Recognition of ribonuclease VapC by a helical minibinder

The target is VapC, a bacterial ribonuclease. The site considered here is a largely helical surface, where nonpolar side chains lie alongside lysines and a glutamate.

Target sequence: MIVLDTNVISELMREQPDANVKRWIKAQKPIHLAITAITIAEIQRGLARLPEGKRRTQLTVNFLNFIAEAFSGRIFPFDEEAVYRYGEIAAACESSGINTDAVNLMIAAIASSKQAAIATRNVKDFTGCNVAIINPWMDLPT

Starting binder, 83 residues: ESDLRILVMYLREHVAVLDRAKGRRNTRAEKKALRDKFSELRLQYAVADDDDPDAIALADEIERAFAAVRKLLKEVEARPNAD

The predicted pose of the binder on its target:
Amino acid sequence: MIVLDTNVISELMREQPDANVKRWIKAQKPIHLAITAITIAEIQRGLARLPEGKRRTQLTVNFLNFIAEAFSGRIFPFDEEAVYRYGEIAAACESSGINTDAVNLMIAAIASSKQAAIATRNVKDFTGCNVAIINPWMDLPT
Amino acid sequence: ESDLRILVMYLREHVAVLDRAKGRRNTRAEKKALRDKFSELRLQYAVADDDDPDAIALADEIERAFAAVRKLLKEVEARPNAD
């Protein structure tokens, strides 16, 4: 199981997604890919900041339809299991001298509770969180 | 081989599978498998190349096929579970 961080989802929503990211996604089994409710909240917040109008409405509808359809049954909540993992991960990051923000700690806690890796462009955001990290932008084609 | 031509083939196959499934009660596991296949096809479309030479020619067929899948899945899922 691999949890896609917000920057991976945002990349897939672009007109011209990075070729390495597309290649990496195509190489995965779709049922092994998941997202968090935290990522949905982050993207929704970004969409809500756009000027009200046809463009914002279209982007919001397209995002929600894509997420509901592509990740049905694999949208992981910040549930009780993840809540207990949050404290452990936050303490581990503090002991390592790494100051990870609350959003990234919640994503890491969810991924940890599912024994999942995190796919992200920003590897340093999760360094010290004791989770496996994959950078789809840095993978070689072979 | 075009990613979009392959997608159309899989969508047509899944429509036929769902059309047969709607006529019976399905287990929770069968419904999940049918939904998981739709999720797979949806993600394949999202990562298909925009410069595919078949993109314009197949766009309407792909959209109609996804609409059929959505409708049939709702019908299958609305029936009581077999288990």

Every structure here is computed, and every statement about binding rests on a prediction of the interface, not a measurement.

The starting binder lays its second helix across target residues I25, K26, P30, I31, F66, E69, A70 and S72. Its first helix reaches target K26, and its third reaches target E69. Each candidate is made from, and compared with, the best design so far, called the template. Residues belong to the binder unless marked as the target's.

1. If R70I were made, binding would probably be severely compromised. In the template, R70 on helix 3 lies against target E69 and forms a salt bridge with it. Isoleucine has neither the charge nor the reach for this pairing, and the model cannot place the candidate reliably. The bridge may therefore help to anchor the binder. The starting design remains the template.

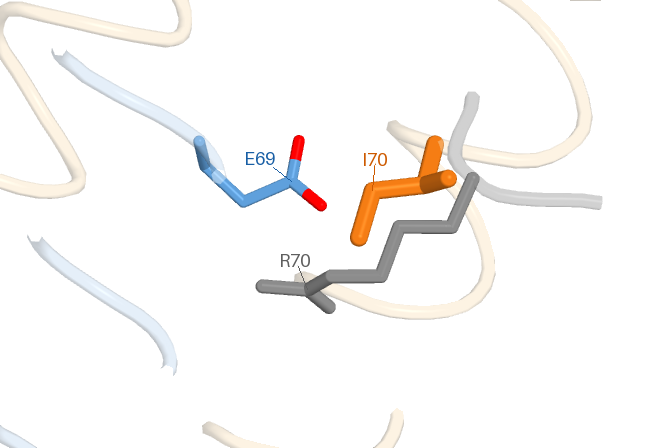
R70I beside target E69, with the old side chain gray, the new one orange and target residues blue, as in all the close-ups. The close-ups each come from a single predicted structure, whose polar contacts are dashed; the text goes by what most predictions agree on, which may be fewer bonds.

2. Per the model, R42N with D50Y probably lowers affinity. R42 on helix 2 rests against target F66, E69 and A70 and pairs its charge with E69. The shorter, neutral asparagine gives up F66 and the salt bridge. Loop residue D50 only grazes the target, and tyrosine finds no lasting contact. Elsewhere, V47 gains target K22 and D36 loses target I31. The losses at position 42 are a plausible cause, though the edits are not separated.

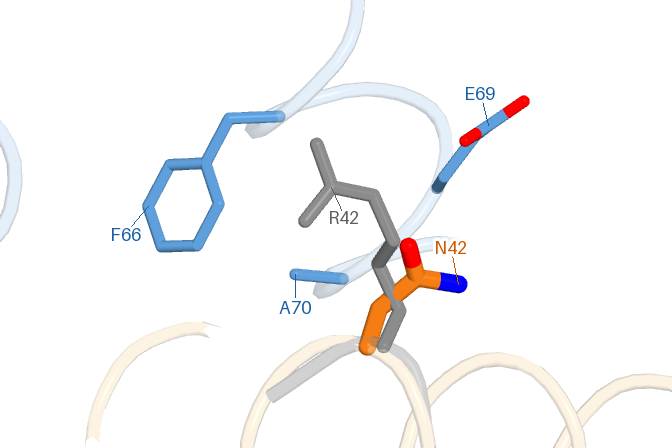
R42N with target F66, E69 and A70.

3. D36M with R42H, compared with the template, is predicted to reduce affinity sharply. These helix 2 edits replace an aspartate touching target I31 and the arginine bridging to target E69. Histidine is shorter than arginine and mostly uncharged, so it may fail to hold the bridge, but no dependable complex emerges to show what either edit does.

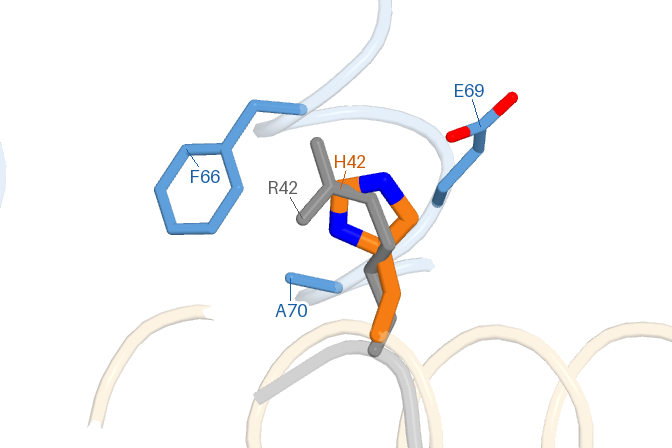
R42H with target F66, E69 and A70.

4. Under D3E, the predicted affinity moves upward. Position 3, on helix 1, forms a salt bridge with target K26 both before and after. Glutamate's extra methylene may let the charges meet with less strain, although the contacts themselves show no difference. This candidate becomes the template.

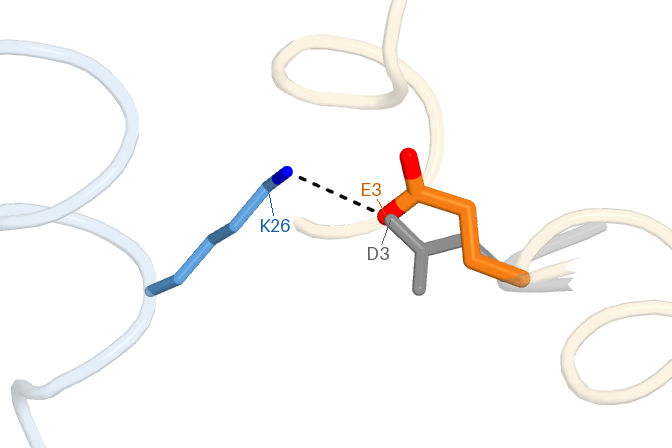
D3E with target K26.

5. In the V47E variant, modelled recognition of the target is far poorer. V47, at the end of helix 2, nestles against target I25 and K26. Glutamate might seem a good partner for the lysine, yet the candidate has no convincing bound arrangement. A carboxylate probably sheds water at too high a cost beside isoleucine and the lysine's hydrocarbon stem.

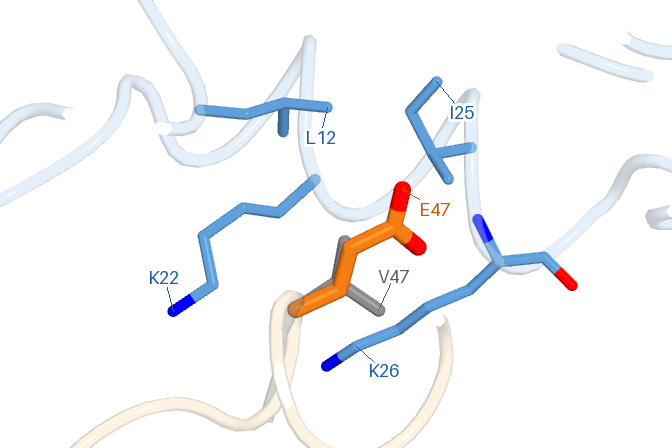
V47E laid onto the template's pose, with target L12, K22, I25 and K26.

6. The sequence containing E3F, S39D and E40D is expected to bind much more loosely. Phenylalanine cannot keep the salt bridge to target K26. On helix 2, S39 hydrogen bonds to the backbone of target E69 and touches target A70, while E40 meets target P30. Aspartate at 39 would replace a hydrogen bond donor with a negative charge near a glutamate, and aspartate at 40 has less reach. The candidate's placement is uncertain, and any of these edits could contribute.

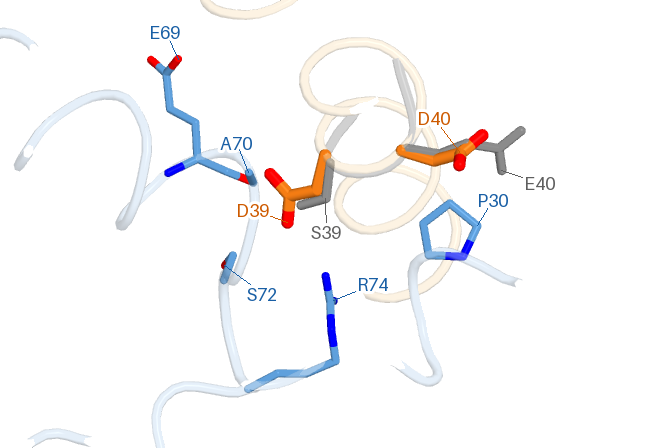
S39D and E40D laid onto the template's pose, with target P30, E69, A70, S72 and R74.

7. If M9R and K74A were made, predicted binding would probably improve. Neither position 9 on helix 1 nor position 74 on helix 3 holds a steady contact with the target, before or after, and the backbone of A48 loses its hydrogen bond to target K22. The contacts do not explain the gain. Both edits pass into the template.

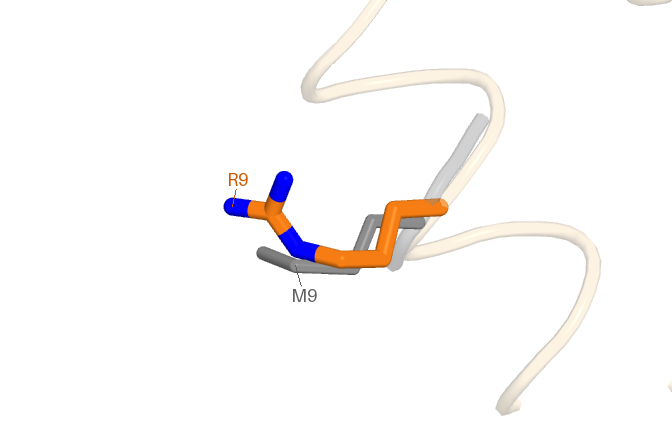
M9R, with no target residue near enough to be drawn.

8. Per the model, F38Y probably lowers affinity. F38 on helix 2 lies against target E69. Tyrosine keeps that contact and adds a hydrogen bond to the glutamate, but R70 no longer packs closely against it. The new hydroxyl may compete with the arginine for their shared partner, so that the added bond brings a net loss.

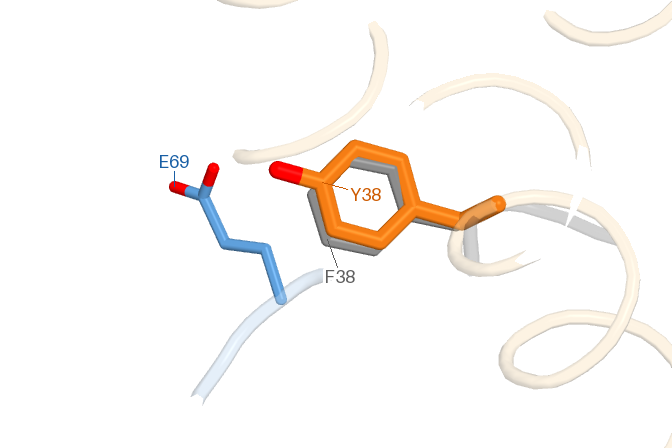
F38Y with target E69.

9. V47Q, compared with the template, is predicted to reduce affinity greatly. In this template V47 touches target K22, I25 and K26, and its backbone hydrogen bonds to K26. With glutamine, the model settles on no reliable complex. Since glutamine is neutral, charge alone seems not to be the difficulty here: a long polar side chain appears a poor substitute for a compact nonpolar one.

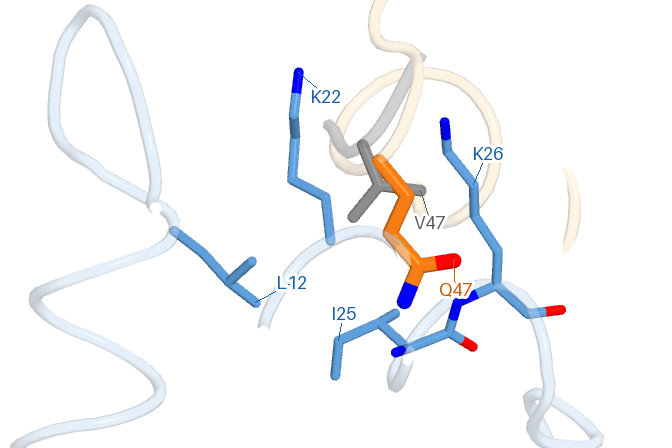
V47Q laid onto the template's pose, with target L12, K22, I25 and K26.

10. Under V47Y, the computed affinity moves steeply downward. Tyrosine keeps target I25 and reaches target L12, but gives up target K22 and K26, including the backbone hydrogen bond. Farther along the helix, R35 leaves target S72. The ring is probably too large for the space that valine fills and shifts the helix, suggesting that size matters as well as polarity.

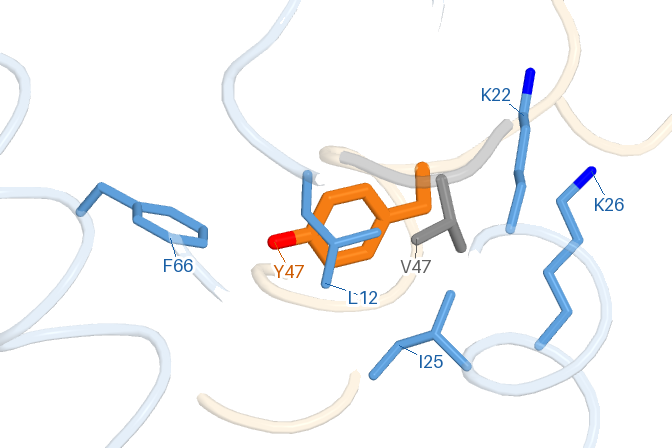
V47Y with target L12, K22, I25, K26 and F66.

11. In the variant with R35A and F38Y, predicted recognition is far poorer. Alanine on helix 2 cannot reach target S72 as R35 does. Y38 again hydrogen bonds to target E69, and the backbone of V47 loses its bond to target K26. F38Y alone costs less on the same template, which suggests that the long side chain at 35 makes its own contribution.

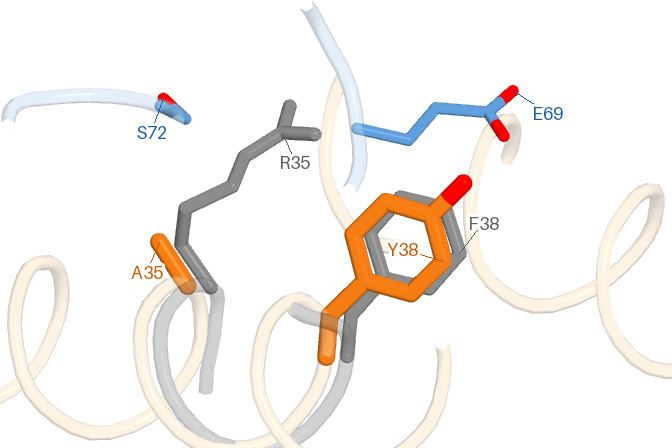
F38Y and R35A with target E69 and S72.

12. The sequence containing R42L is expected to bind much more loosely. Leucine still touches target E69 but loses the salt bridge, along with target F66 and A70. L43 also parts from target F66, and V47 loses its backbone bond to target K26. Leucine apparently surrenders the charge without fitting the nonpolar surface in return.

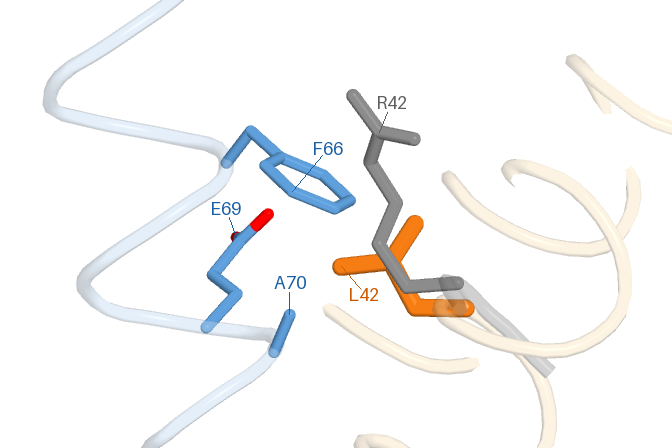
R42L with target F66, E69 and A70.

13. If R42V, A46H and A65L were made, modelled binding would probably improve. Valine loses the salt bridge but, unlike leucine, keeps target F66, E69 and A70. One turn along helix 2, A46 touches only target F66, whereas histidine also lies against target L12 and hydrogen bonds to its backbone. Position 65 on helix 3 has no lasting target contact in either form, and R70 loses its packing against target E69 while keeping its salt bridge. The histidine's new contacts may outweigh the losses, but no edit is tested alone. All three enter the template.

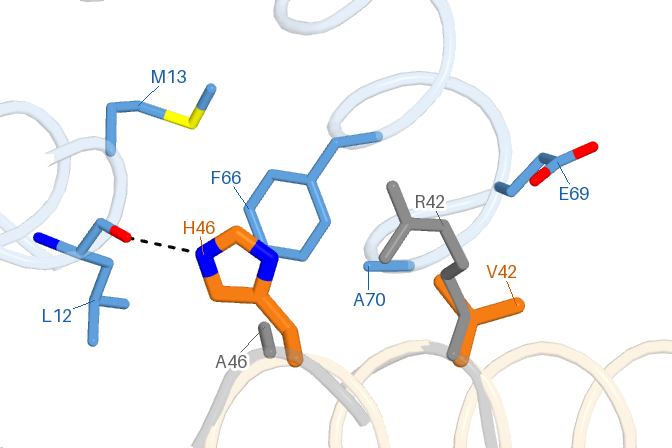
R42V and A46H with target L12, M13, F66, E69 and A70.

14. Per the model, F38V with A48S probably lowers affinity. Valine falls short of target E69, which the phenyl ring touches, although R70 regains its packing there. Loop position 48 only brushes target K22 as either alanine or serine. Removal of the ring is thus the likelier cause.

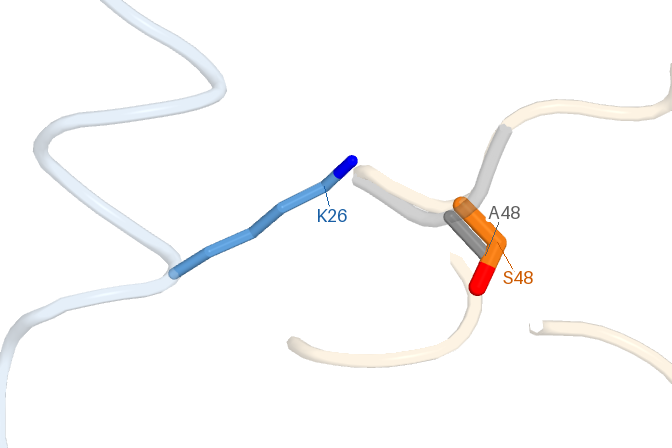
A48S with target K26.

15. The combination of E3D, R35L and R70Y, compared with the template, is predicted to reduce affinity sharply. It shortens the acid paired with target K26, replaces the arginine at target S72, and removes the charge that bridges to target E69. No trustworthy placement results. The outcome agrees with those of R70I and D3E, but cannot be assigned to one edit.

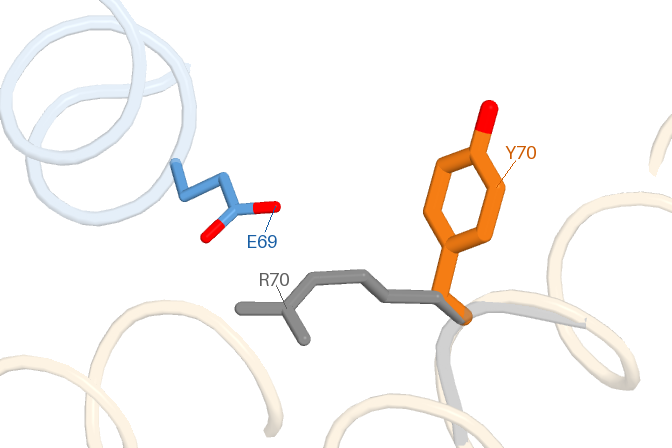
R70Y laid onto the template's pose, with target E69.

16. Under E3D, R35H and V42I, the predicted affinity falls a long way. D3 still bridges to target K26, and I42 meets the same target residues as valine. H35, however, loses target S72, while V47 gains target K22 and loses its backbone bond to target K26. The shorter residues at 3 and 35 may both contribute, and the effect of extra bulk at 42 remains unresolved.

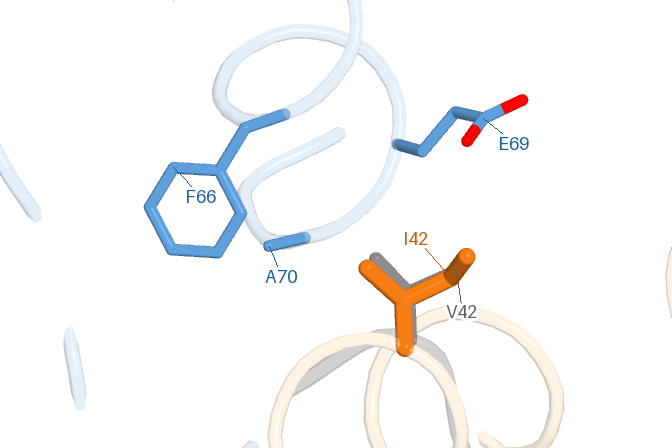
V42I with target F66, E69 and A70.

17. In the variant with L43Y and A48V, computed recognition is far poorer. L43 on helix 2 sits among target I25, P30 and F66. Tyrosine exchanges target F66 for target L33 and hydrogen bonds to the backbone of target I25, while V47 loses its backbone bond to target K26. Position 48 still only skims target K22. The larger side chain at 43 probably unsettles the neighboring fit more than its hydrogen bond repays.

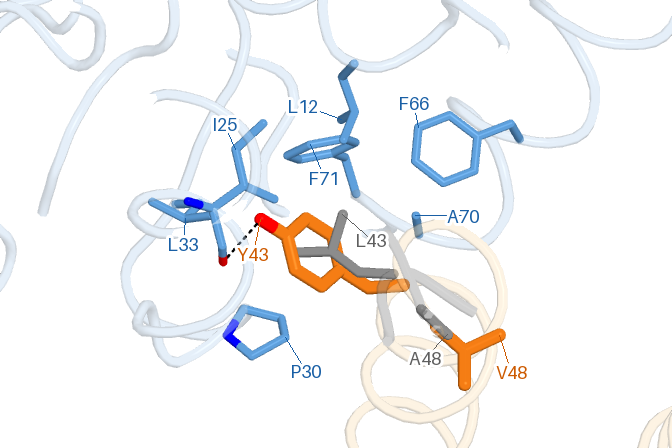
L43Y and A48V with target L12, I25, P30, L33, F66, A70 and F71.

18. The sequence containing V47E, made on the current template, is expected to bind much more loosely. Valine here rests against target I25 and K26, with its backbone bonded to the latter, and glutamate again leaves the complex undefined. Even with H46 next door, this position appears not to accept a carboxylate.

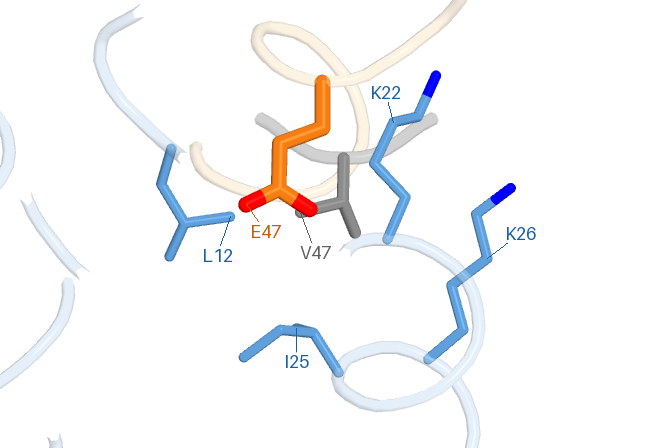
V47E laid onto the template's pose, with target L12, K22, I25 and K26.

The best design is candidate 13, which carries D3E, M9R, R42V, A46H, A65L and K74A. Its interface is modelled with confidence, and it is predicted to bind far better than the starting design.

Final sequence: ESELRILVRYLREHVAVLDRAKGRRNTRAEKKALRDKFSELVLQYHVADDDDPDAIALADEIERLFAAVRKLLAEVEARPNAD

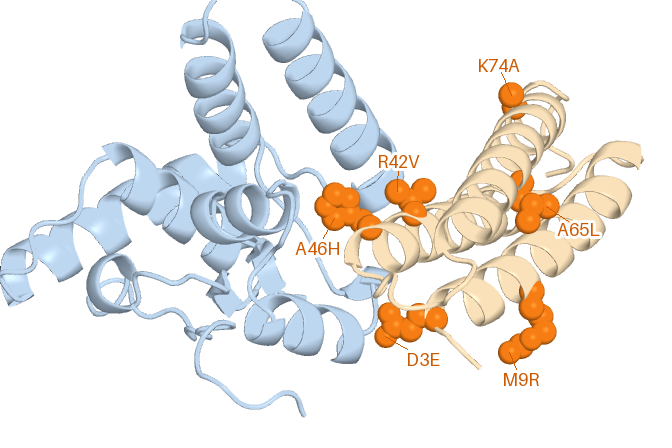
The whole final complex, with the target pale blue, the binder pale orange and the side chains that differ from the start as orange spheres.

Against this site, the predictions favor a helix with closely fitting nonpolar side chains at its center: valine at 47 against target I25 and K26, and leucine at 43 among target I25, P30 and F66. At 42 they favor a residue that covers target F66, E69 and A70. Valine does so in the best design, accompanied by a histidine at 46 that reaches the backbone of target L12. Along the same helix, the favored design keeps arginine at 35 by target S72, and phenylalanine at 38 and serine at 39 by target E69.

Around this center, the predictions favor complementary charges. Glutamate is preferred to aspartate at 3 for target K26, R70 pairs with target E69, and in the final model loop residue D49 bridges to target K22 and K26. They disfavor long polar or bulky residues at 47, leucine at 42, tyrosine at 38 and loss of the arginine at 70. Combined edits also argue against tyrosine at 43 and shorter residues at 35. An added hydrogen bond does not appear to pay here when it disturbs the surrounding fit.